Q: The target is a YgjV family protein from Enterobacteriaceae, with this sequence: MTPFFLSQILAGLSFGLDLLAFQFIRRQRSLLTLACSTSLLAFHFWLLGENSACGLMALAASRYLLAIVTTSQRVKGGFLCASVLCSELTWQHPTDVFPLAGSLLMTIAAFQPTAAGLRLITLGGSLCWLINNVLAGSPMAIVMEGTFMLSTLVSYWRLKRGVAVGG

The starting design is an 82-residue minibinder: DLMGIALFFRIILEVFADMVEDDELSEEGKEIARGILNLMDEAYDVMISALEEEEEKSEETEEAIEMFREMKERVQELIEQV

Folding the sequences together gives this model.
């Protein structure tokens, strides 16, 4: 049994947990579910040998856990710095720019003041992570990110459609 | 570190179990939860199979196999609840 097969099972678990997170009403439960999901995905990247993606995804899990107790702007700055440091320490090849860019954009998106800005920056981050998942050769992670991007795009389009109709 | 990996999976399972037992889920959510539980069971089977194929099994390896078997039992209990 190869590590690749286990990594795909873990990516599938992460995908299921992402879907489940939106079923919970309580913010704390959703964030905890997402922390579990990202922790499993970090392990999936570790099994694939993608150390930067692993580290950055582990930071995302930490961000979800911390978001249960705080929404401070200083937390944003801290995670941006940690992401850059993690990328520097785990840098293996030039394509590691994609998980770094994705992590930075997702962190910035979480603190956007507008729904449109949040969705646009999230789409940019998702694209970076999608490119990383293609390069890592993880079919389940590609499906996960593609589904998330499509959901975000539909949400953005609905927001713009609502504004246009109103106006 | 084999025992660290087993502990990681156990923590994930117990966190998930607490959320499922909270009975907050819709019917769609319960269906997703059952899918997740089946995947956990499959992940544990993969780990057990890999560990059992070792020619020389340390005490750590035997403990890890037992941990994954206990996790499978817990998963089966949760499937019956959902």
């Amino acid at each position: 049994m190869t590590p690749f097969f286990l990594s795909q099972i873990l990516a599938g678990l992460s995908f299921g947990l992402d879907l489940l997170a939106f079923q919970f009403i309580r913010r704390q439960r959703s964030l905890l579910t997402l922390a579990c999901s990202t922790s499993l995905l970090a392990f999936h990247f570790w099994l694939l040998g993608e150390n930067s993606a692993c580290g950055l995804m582990a930071l995302a899990a930490s961000r979800y856990l911390l978001a249960i107790v705080t929404t401070s702007q200083r937390v944003k700055g801290g995670f941006l710095c940690a992401s850059v440091l993690c990328s520097e320490l785990t840098w293996q090849h030039p394509t590691d720019v994609f998980p770094l860019a994705g992590s930075l954009l997702m962190t910035i998106a979480a603190f956007q003041p507008t729904a449109a800005g949040l969705r646009l920056i999230t789409l940019g981050g998702s694209l970076c992570w999608l490119i990383n998942n293609v390069l890592a050769g993880s079919p389940m992670a590609i499906v996960m990110e593609g589904t998330f991007m499509l959901s975000t795009l539909v949400s953005y389009w609905r927001l713009k459609r609502g504004v246009a109709v109103g106006g | 570190d084999l025992m660290g990996i087993a502990l990681f999976f156990r923590i994930i399972l117990e966190v998930f179990a607490d959320m499922v037992e909270d009975d907050e889920l819709s019917e769609e959510g319960k269906e997703i939860a059952r899918g997740i539980l089946n995947l956990m069971d499959e992940a544990y089977d993969v780990m057990i199979s890999a560990l059992e194929e070792e020619e020389e099994k340390s005490e750590e390896t035997e403990e890890a196999i037992e941990m994954f078997r206990e996790m499978k039992e817990r998963v089966q209990e949760l499937i019956e609840q959902v």

Where do they meet?

A: The binder's first two helices and their connecting loop lie against a mostly helical, hydrophobic surface. It includes target Ile9, Leu10, Leu13, Leu17, Leu20, Phe24, Leu40 and Phe43, with a polar patch at Gln23, Arg26 and Arg29. All the structures and binding effects discussed here are computed, not measured.

Q: Binder Leu25, in that loop, rests against target Leu20 and Phe24. What does Leu25→Lys do?

A: Computed binding goes down sharply from the starting design, which is our baseline, and the model cannot place the binder reliably. A charged amine is probably costly to bury beside those nonpolar side chains.

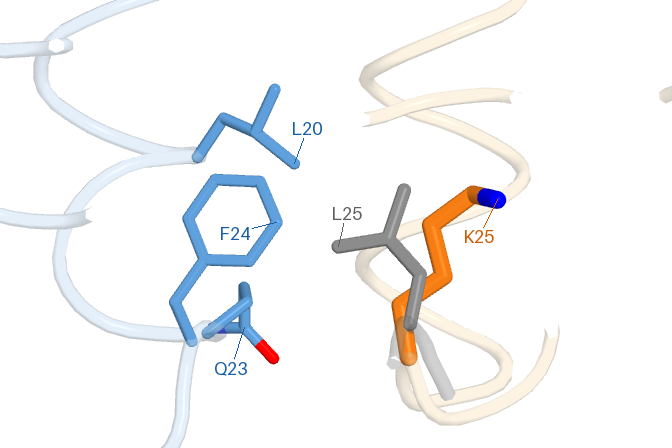
Leu25→Lys is shown by target Leu20, Gln23 and Phe24, with the old side chain gray, the new one orange and target residues blue. Dashes in these pictures mark polar contacts in a single prediction; a bond that most other predictions lack is treated as absent in the text.

Q: Phe16, in binder helix 1, touches target Leu17 and Leu20. How does Phe16→Gln fare?

A: It is about level by the score, so the baseline stays. Gln16 keeps the contact with target Leu17, while binder Glu24 gains a salt bridge to target Arg29 and binder Val15 leaves target Leu32. The aromatic ring seems dispensable here.

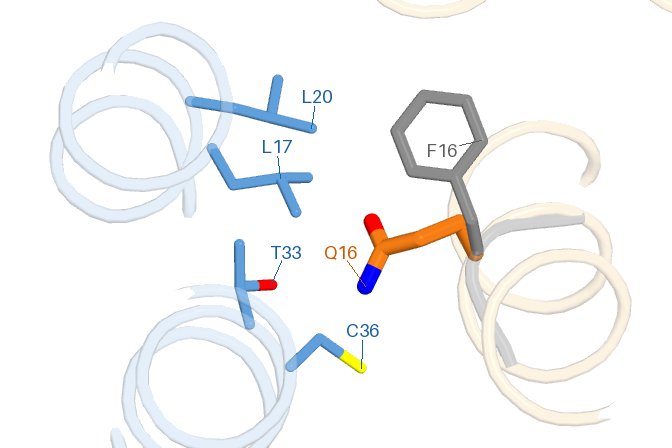
Phe16→Gln is shown with target Leu17, Leu20, Thr33 and Cys36.

Q: Binder Phe8, in helix 1, meets target Ser39, Leu40 and Phe43, and the loop's Asp22 forms salt bridges with target Arg26 and Arg29. What about Phe8→Pro/Asp22→Tyr?

A: The modelled interaction gets much weaker, with no dependable binding geometry. Proline removes the ring and tends to disrupt helices, and tyrosine removes a negative charge, but this design cannot separate their effects.

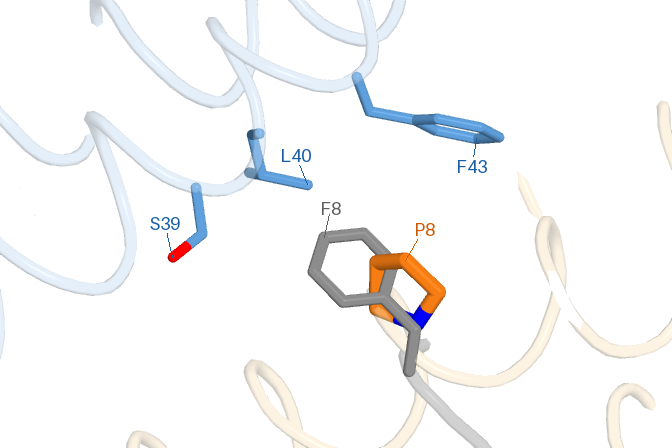
Phe8→Pro is shown with target Ser39, Leu40 and Phe43.

Q: Returning to binder Phe16, against target Leu17 and Leu20, what does Phe16→Leu give?

A: A design inferior by the score. Leu16 only grazes target Leu20, and binder Met19 and Glu42 lose contact with target Arg29 and Ile9, respectively. Since glutamine is tolerated, shape may matter more than hydrophobicity here.

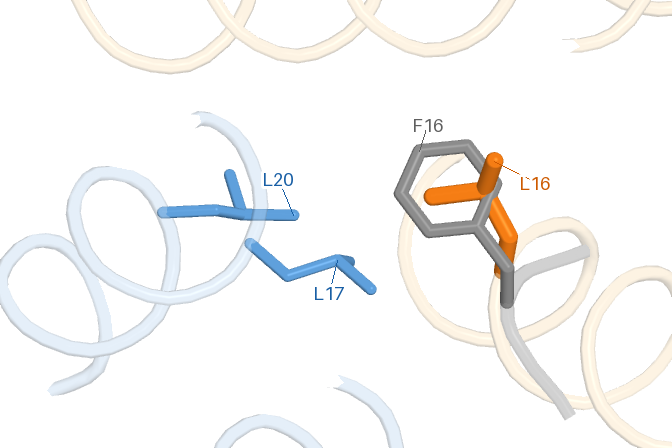
Phe16→Leu appears beside target Leu17 and Leu20.

Q: And Phe8→Gln/Ile32→Leu? Phe8 lies against target Ser39, Leu40 and Phe43, and Ile32, in binder helix 2, against target Leu19 and Leu20.

A: That design is far less likely to bind, by the model, and its placement is uncertain. Putting a polar amide on a largely nonpolar patch could be responsible, as could the altered branching at position 32.

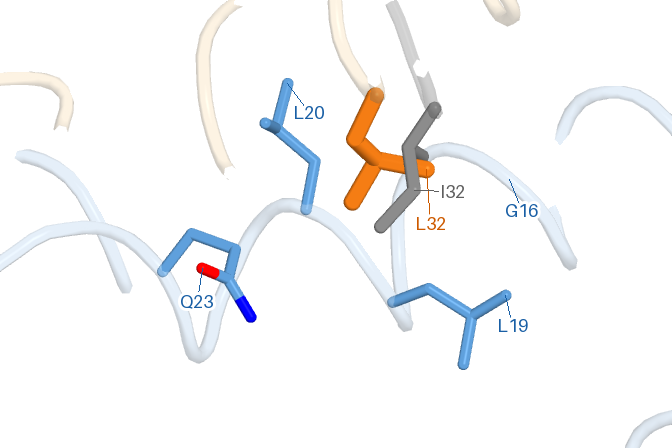
Ile32→Leu is shown with target Gly16, Leu19, Leu20 and Gln23.

Q: Ile36, in binder helix 2, covers target Gly16, Leu17 and Leu20. What happens with Ile36→Leu?

A: Computed binding goes down steeply, and no trustworthy complex emerges. The two side chains are the same size, so shape is the likely cause. Glycine lets a neighboring helix approach closely, perhaps leaving little room for a shifted branch.

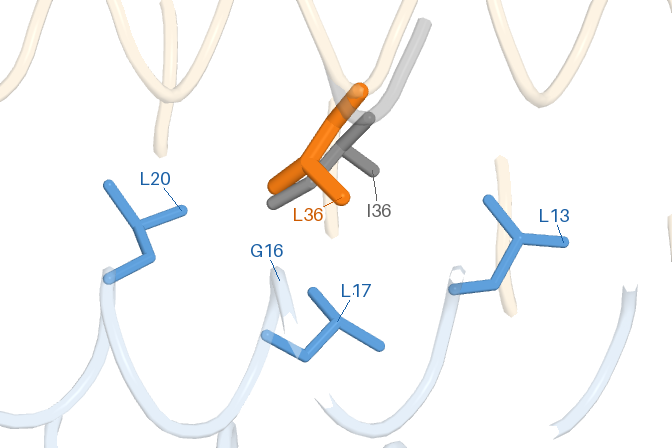
Ile36→Leu appears with target Leu13, Gly16, Leu17 and Leu20.

Q: Further along that helix, Leu39 touches target Gly12 and Leu13, and Val46 touches target Met1, Phe5 and Leu6. What of Leu39→Asn/Val46→Thr?

A: The modelled interaction gets weaker. Asn39 retains only target Leu13, and Thr46 trades its partners for target Ile9. Both mutations bring polar groups to a greasy surface, which plausibly costs something, though neither is tested alone.

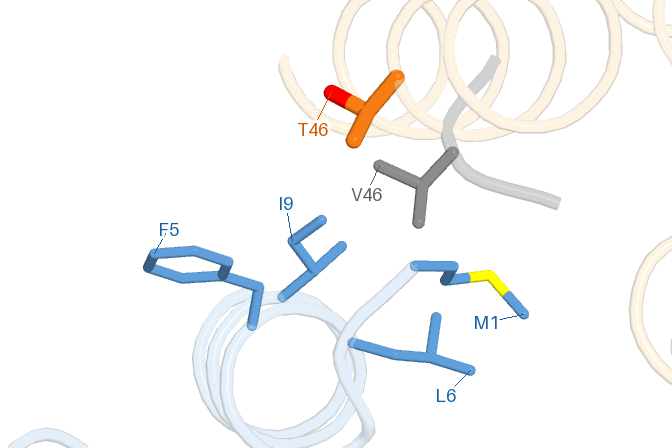
Val46→Thr is shown with target Met1, Phe5, Leu6 and Ile9.

Q: Ala43, also in binder helix 2, just brushes target Leu6 and Ile9. How does Ala43→Leu compare?

A: Computed binding goes up, and this becomes the baseline. Leu43 settles against target Ile9 and Leu10, and binder Phe9 picks up target Leu40, although binder Glu42 and Val46 lose target Ile9 and Leu6, respectively. The larger side chain probably fills hydrophobic space that alanine leaves empty.

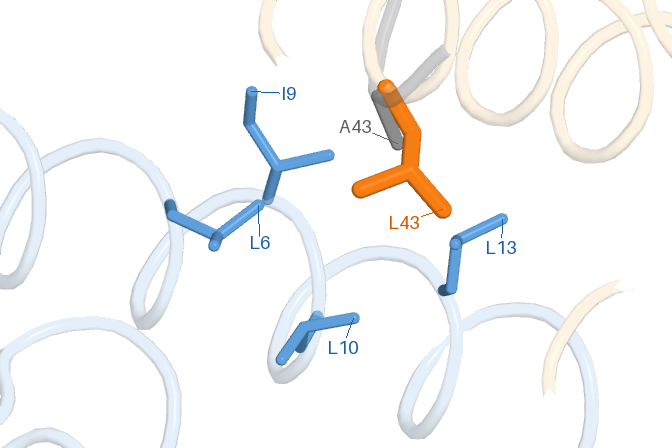
Ala43→Leu appears among target Leu6, Ile9, Leu10 and Leu13.

Q: Binder Ile32 now touches target Leu19, Leu20 and Gln23, and binder Ile36 still covers target Gly16, Leu17 and Leu20. What does Ile32→Met/Ile36→Val do?

A: It is inferior to the new baseline by the score. Met32 lets go of target Leu19, Val36 swaps target Leu20 for Leu13, and binder Ser26 loses its hydrogen bond to target Gln23. The isoleucines seem to fit this surface better, though either mutation could account for the loss.

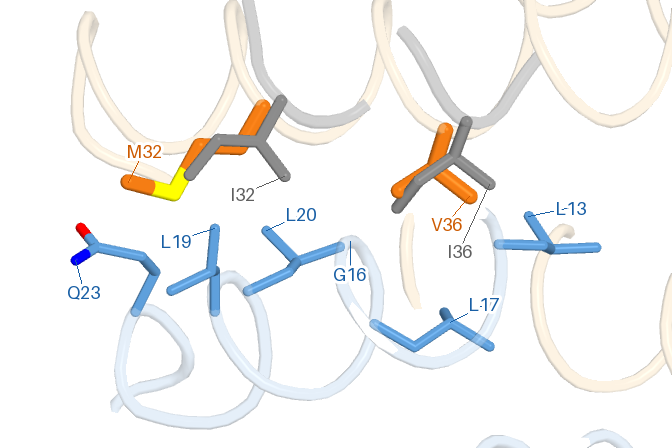
Ile32→Met/Ile36→Val is shown with target Leu13, Gly16, Leu17, Leu19, Leu20 and Gln23.

Q: Binder Asp1 has no lasting contact with the target, and Gly29, in helix 2, skims target Leu20 and Gln23. What about Asp1→Ser/Gly29→Ala?

A: The modelled interaction gets stronger, and both mutations join the baseline. Ser1 stays free, while Ala29 meets target Gln23. Binder Glu42 regains target Ile9, and binder Leu25 loses target Leu20. Alanine adds a methyl group and favors a helix more than glycine does, a plausible explanation that this pair cannot isolate.

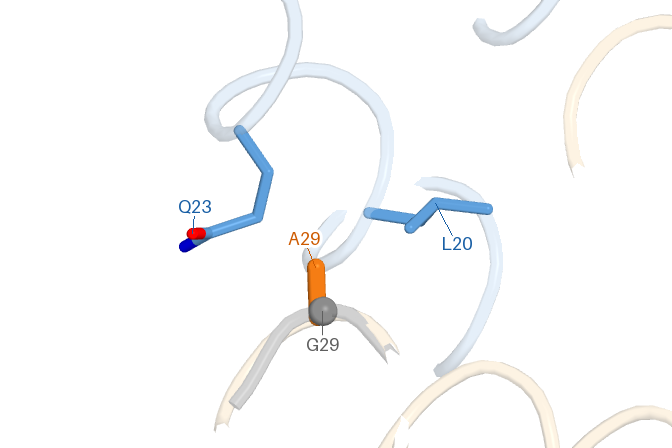
Gly29→Ala appears beside target Leu20 and Gln23.

Q: How does Leu39→Ile/Ile79→Arg fare? Leu39 sits on target Gly12 and Leu13, while Ile79, in binder helix 3, has no regular target partner.

A: It is superior by the score, and both are carried forward. Ile39 touches only target Leu13, and Arg79 remains off the interface. Binder Met19 gains target Leu32, binder Val46 exchanges target Phe5 for Met1, and binder Glu42 loses its hold on target Ile9. These shifts do not clearly explain the gain.

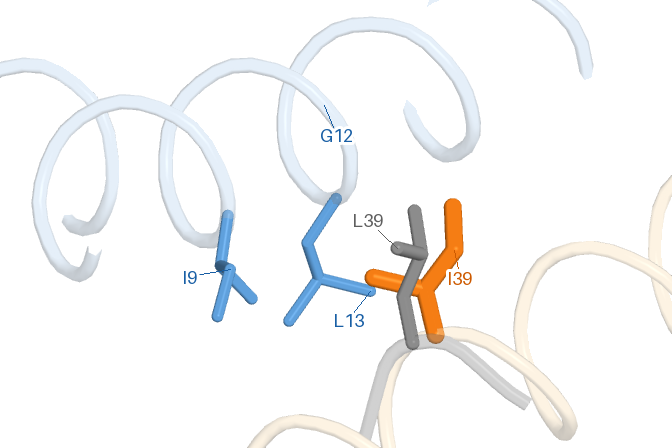
Leu39→Ile is shown with target Ile9, Gly12 and Leu13.

Q: Glu42, in binder helix 2, now lightly touches target Phe5 and Ile9. What does Glu42→Val change?

A: Computed binding is essentially unchanged, and the baseline stands. Val42 only grazes target Ile9, while binder Met19 gains contact with target Arg29. Valine probably buries too little surface here to matter.

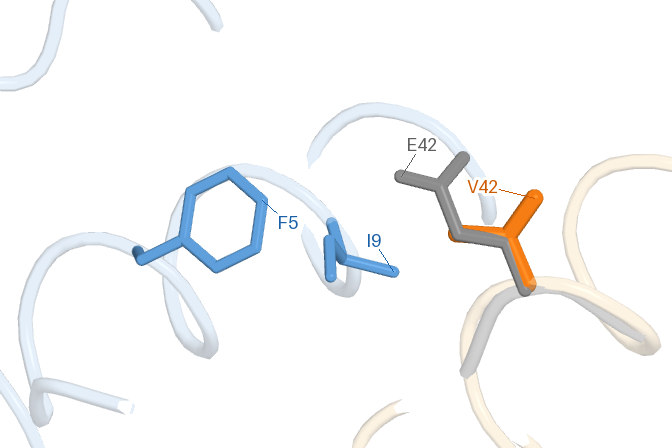
Glu42→Val appears near target Phe5 and Ile9.

Q: Val15, in binder helix 1, touches target Leu32 and Cys36, and binder Asp22 pairs with target Arg26 and Arg29. What about Val15→Leu/Asp22→Tyr?

A: It is about as likely to bind, by the model, and is not kept. Leu15 has the same partners, while Tyr22 has no persistent one. Binder Asp23 now touches target Phe24 and forms a salt bridge with target Arg29, which may compensate. This also casts suspicion on proline in the earlier Phe8→Pro/Asp22→Tyr design, although the baseline differs.

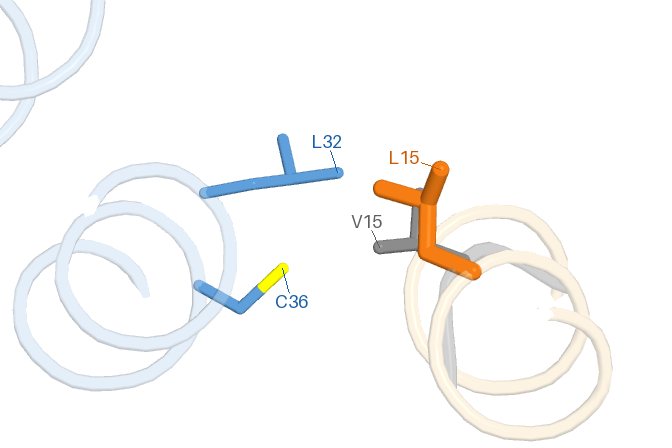
Val15→Leu is shown with target Leu32 and Cys36.

Q: And Asp22→Pro alone, replacing that same partner of the two target arginines?

A: The modelled interaction holds roughly steady, leaving the baseline in place. Pro22 makes no lasting target contact, and binder Leu25 comes away from target Phe24. No replacement salt bridge appears, so those of Asp22 seem to contribute little, perhaps because water competes for the charges.

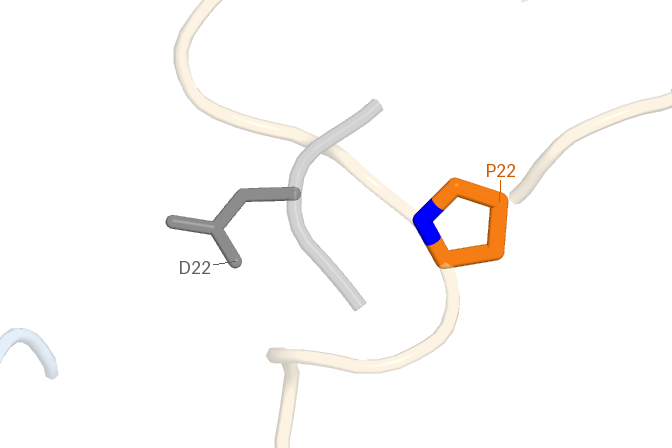
Asp22→Pro is shown with the old binder overlaid on the new pose and no target residue near enough to draw.

Q: Binder Phe8 still meets target Ser39, Leu40 and Phe43, and the loop's Glu24 has a salt bridge to target Arg26. What does Phe8→Met/Glu24→Leu do?

A: Computed binding goes down a long way. Met8 keeps only target Phe43, binder Leu24 finds no steady partner, and binder Leu25 loses target Phe24. A flexible chain may cover the patch less well than a flat ring, but the lost charge could also contribute.

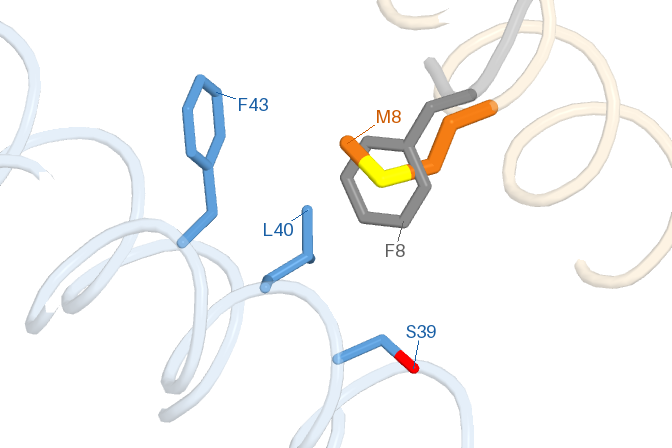
Phe8→Met appears with target Ser39, Leu40 and Phe43.

Q: What about Phe8→Val/Val46→Met, with Phe8 on that same patch and Val46 now against target Met1 and Ile9?

A: It is far inferior by the score. Val8 reaches only target Phe43, which binder Phe9 no longer touches, while Met46 keeps its partners and adds target Phe5. The lost contacts cluster around position 8, suggesting that valine fits poorly, without clearing Met46.

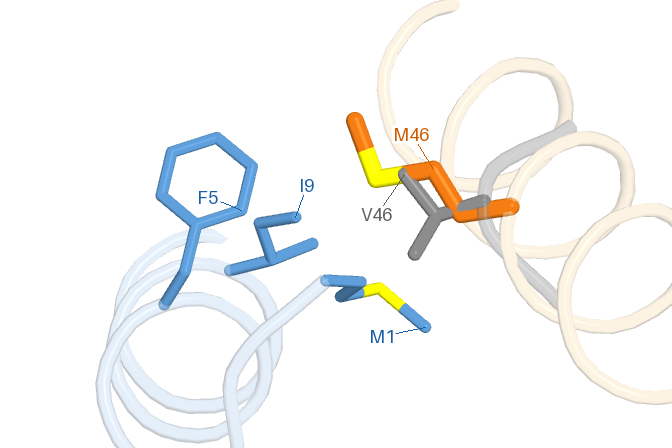
Val46→Met is shown with target Met1, Phe5 and Ile9.

Q: How does Phe8→His/Ile39→Met compare? Phe8 starts with the same partners, and Ile39 with target Leu13.

A: Computed binding stays about level, so the baseline is retained. His8 lies against target Ser39 and hydrogen-bonds to it, and Met39 touches target Gly12 and Leu13. A flat ring with a polar contact may stand in for phenylalanine, or Met39 may offset a loss.

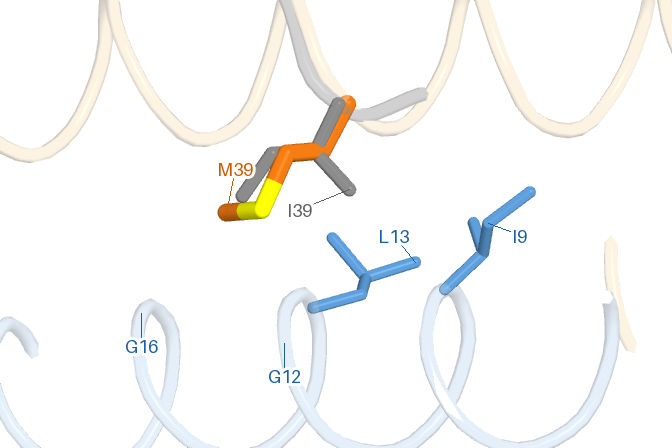
Ile39→Met appears with target Ile9, Gly12, Leu13 and Gly16.

Q: In binder helix 1, Phe9 touches target Leu10, Leu40 and Phe43, and Asp18 forms a salt bridge with target Arg29. What follows from Phe9→Leu/Asp18→Thr?

A: The design is comparable by the score and is not adopted. Leu9 merely brushes target Leu10 and Leu40, and Thr18 has no stable partner. The contacts do not explain why so little changes.

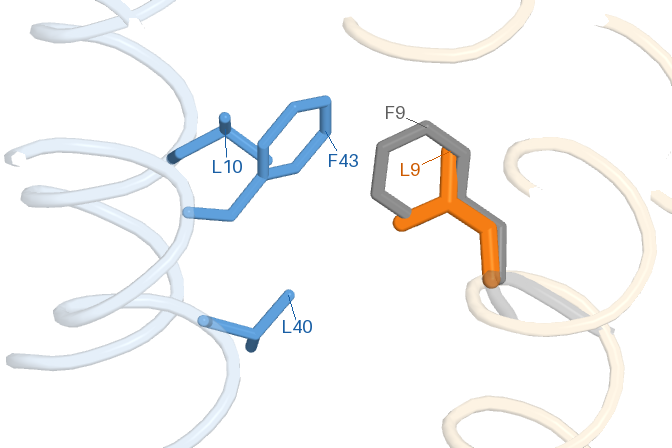
Phe9→Leu is shown with target Leu10, Leu40 and Phe43.

Q: Which design is best overall?

A: The one carrying Asp1→Ser/Gly29→Ala/Leu39→Ile/Ala43→Leu/Ile79→Arg. It is far superior to the start by the score, and its interface is confidently predicted. Its sequence is: SLMGIALFFRIILEVFADMVEDDELSEEAKEIARGILNIMDELYDVMISALEEEEEKSEETEEAIEMFREMKERVQELREQV

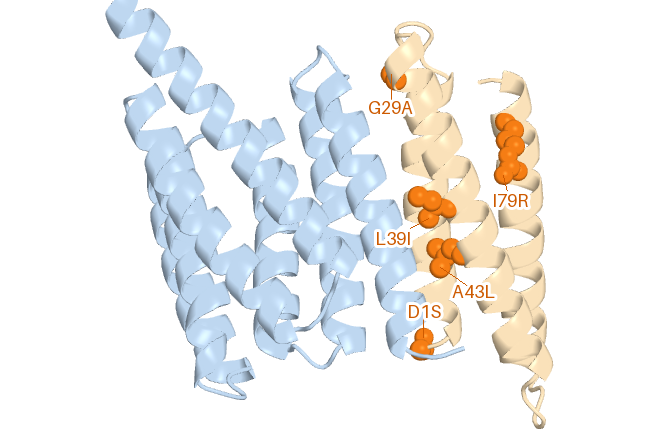
The whole final complex has the target in pale blue, the binder in pale orange and side chains that differ from the start as orange spheres.

Q: What does this target want from a binder?

A: The predictions favor a closely fitted hydrophobic face across two helices. On binder helix 2, that means isoleucine at 36 over target Gly16, and leucine rather than alanine at 43, reaching target Ile9 and Leu10. Binder Ala29, Ile32 and nonpolar side chains at 39 and 46 also look favorable, though only paired mutations support them.

On binder helix 1, position 8 appears to prefer a flat ring beside target Ser39, Leu40 and Phe43. The design with histidine holds level, while those with proline, glutamine, methionine or valine lose much computed binding, in each case alongside a second mutation. Binder Leu25 is best left nonpolar, whereas the salt bridges from binder Asp18 and Asp22 seem optional. The clearest things to avoid, by the model, are lysine at binder position 25, leucine at 36 and, less severely, leucine at 16.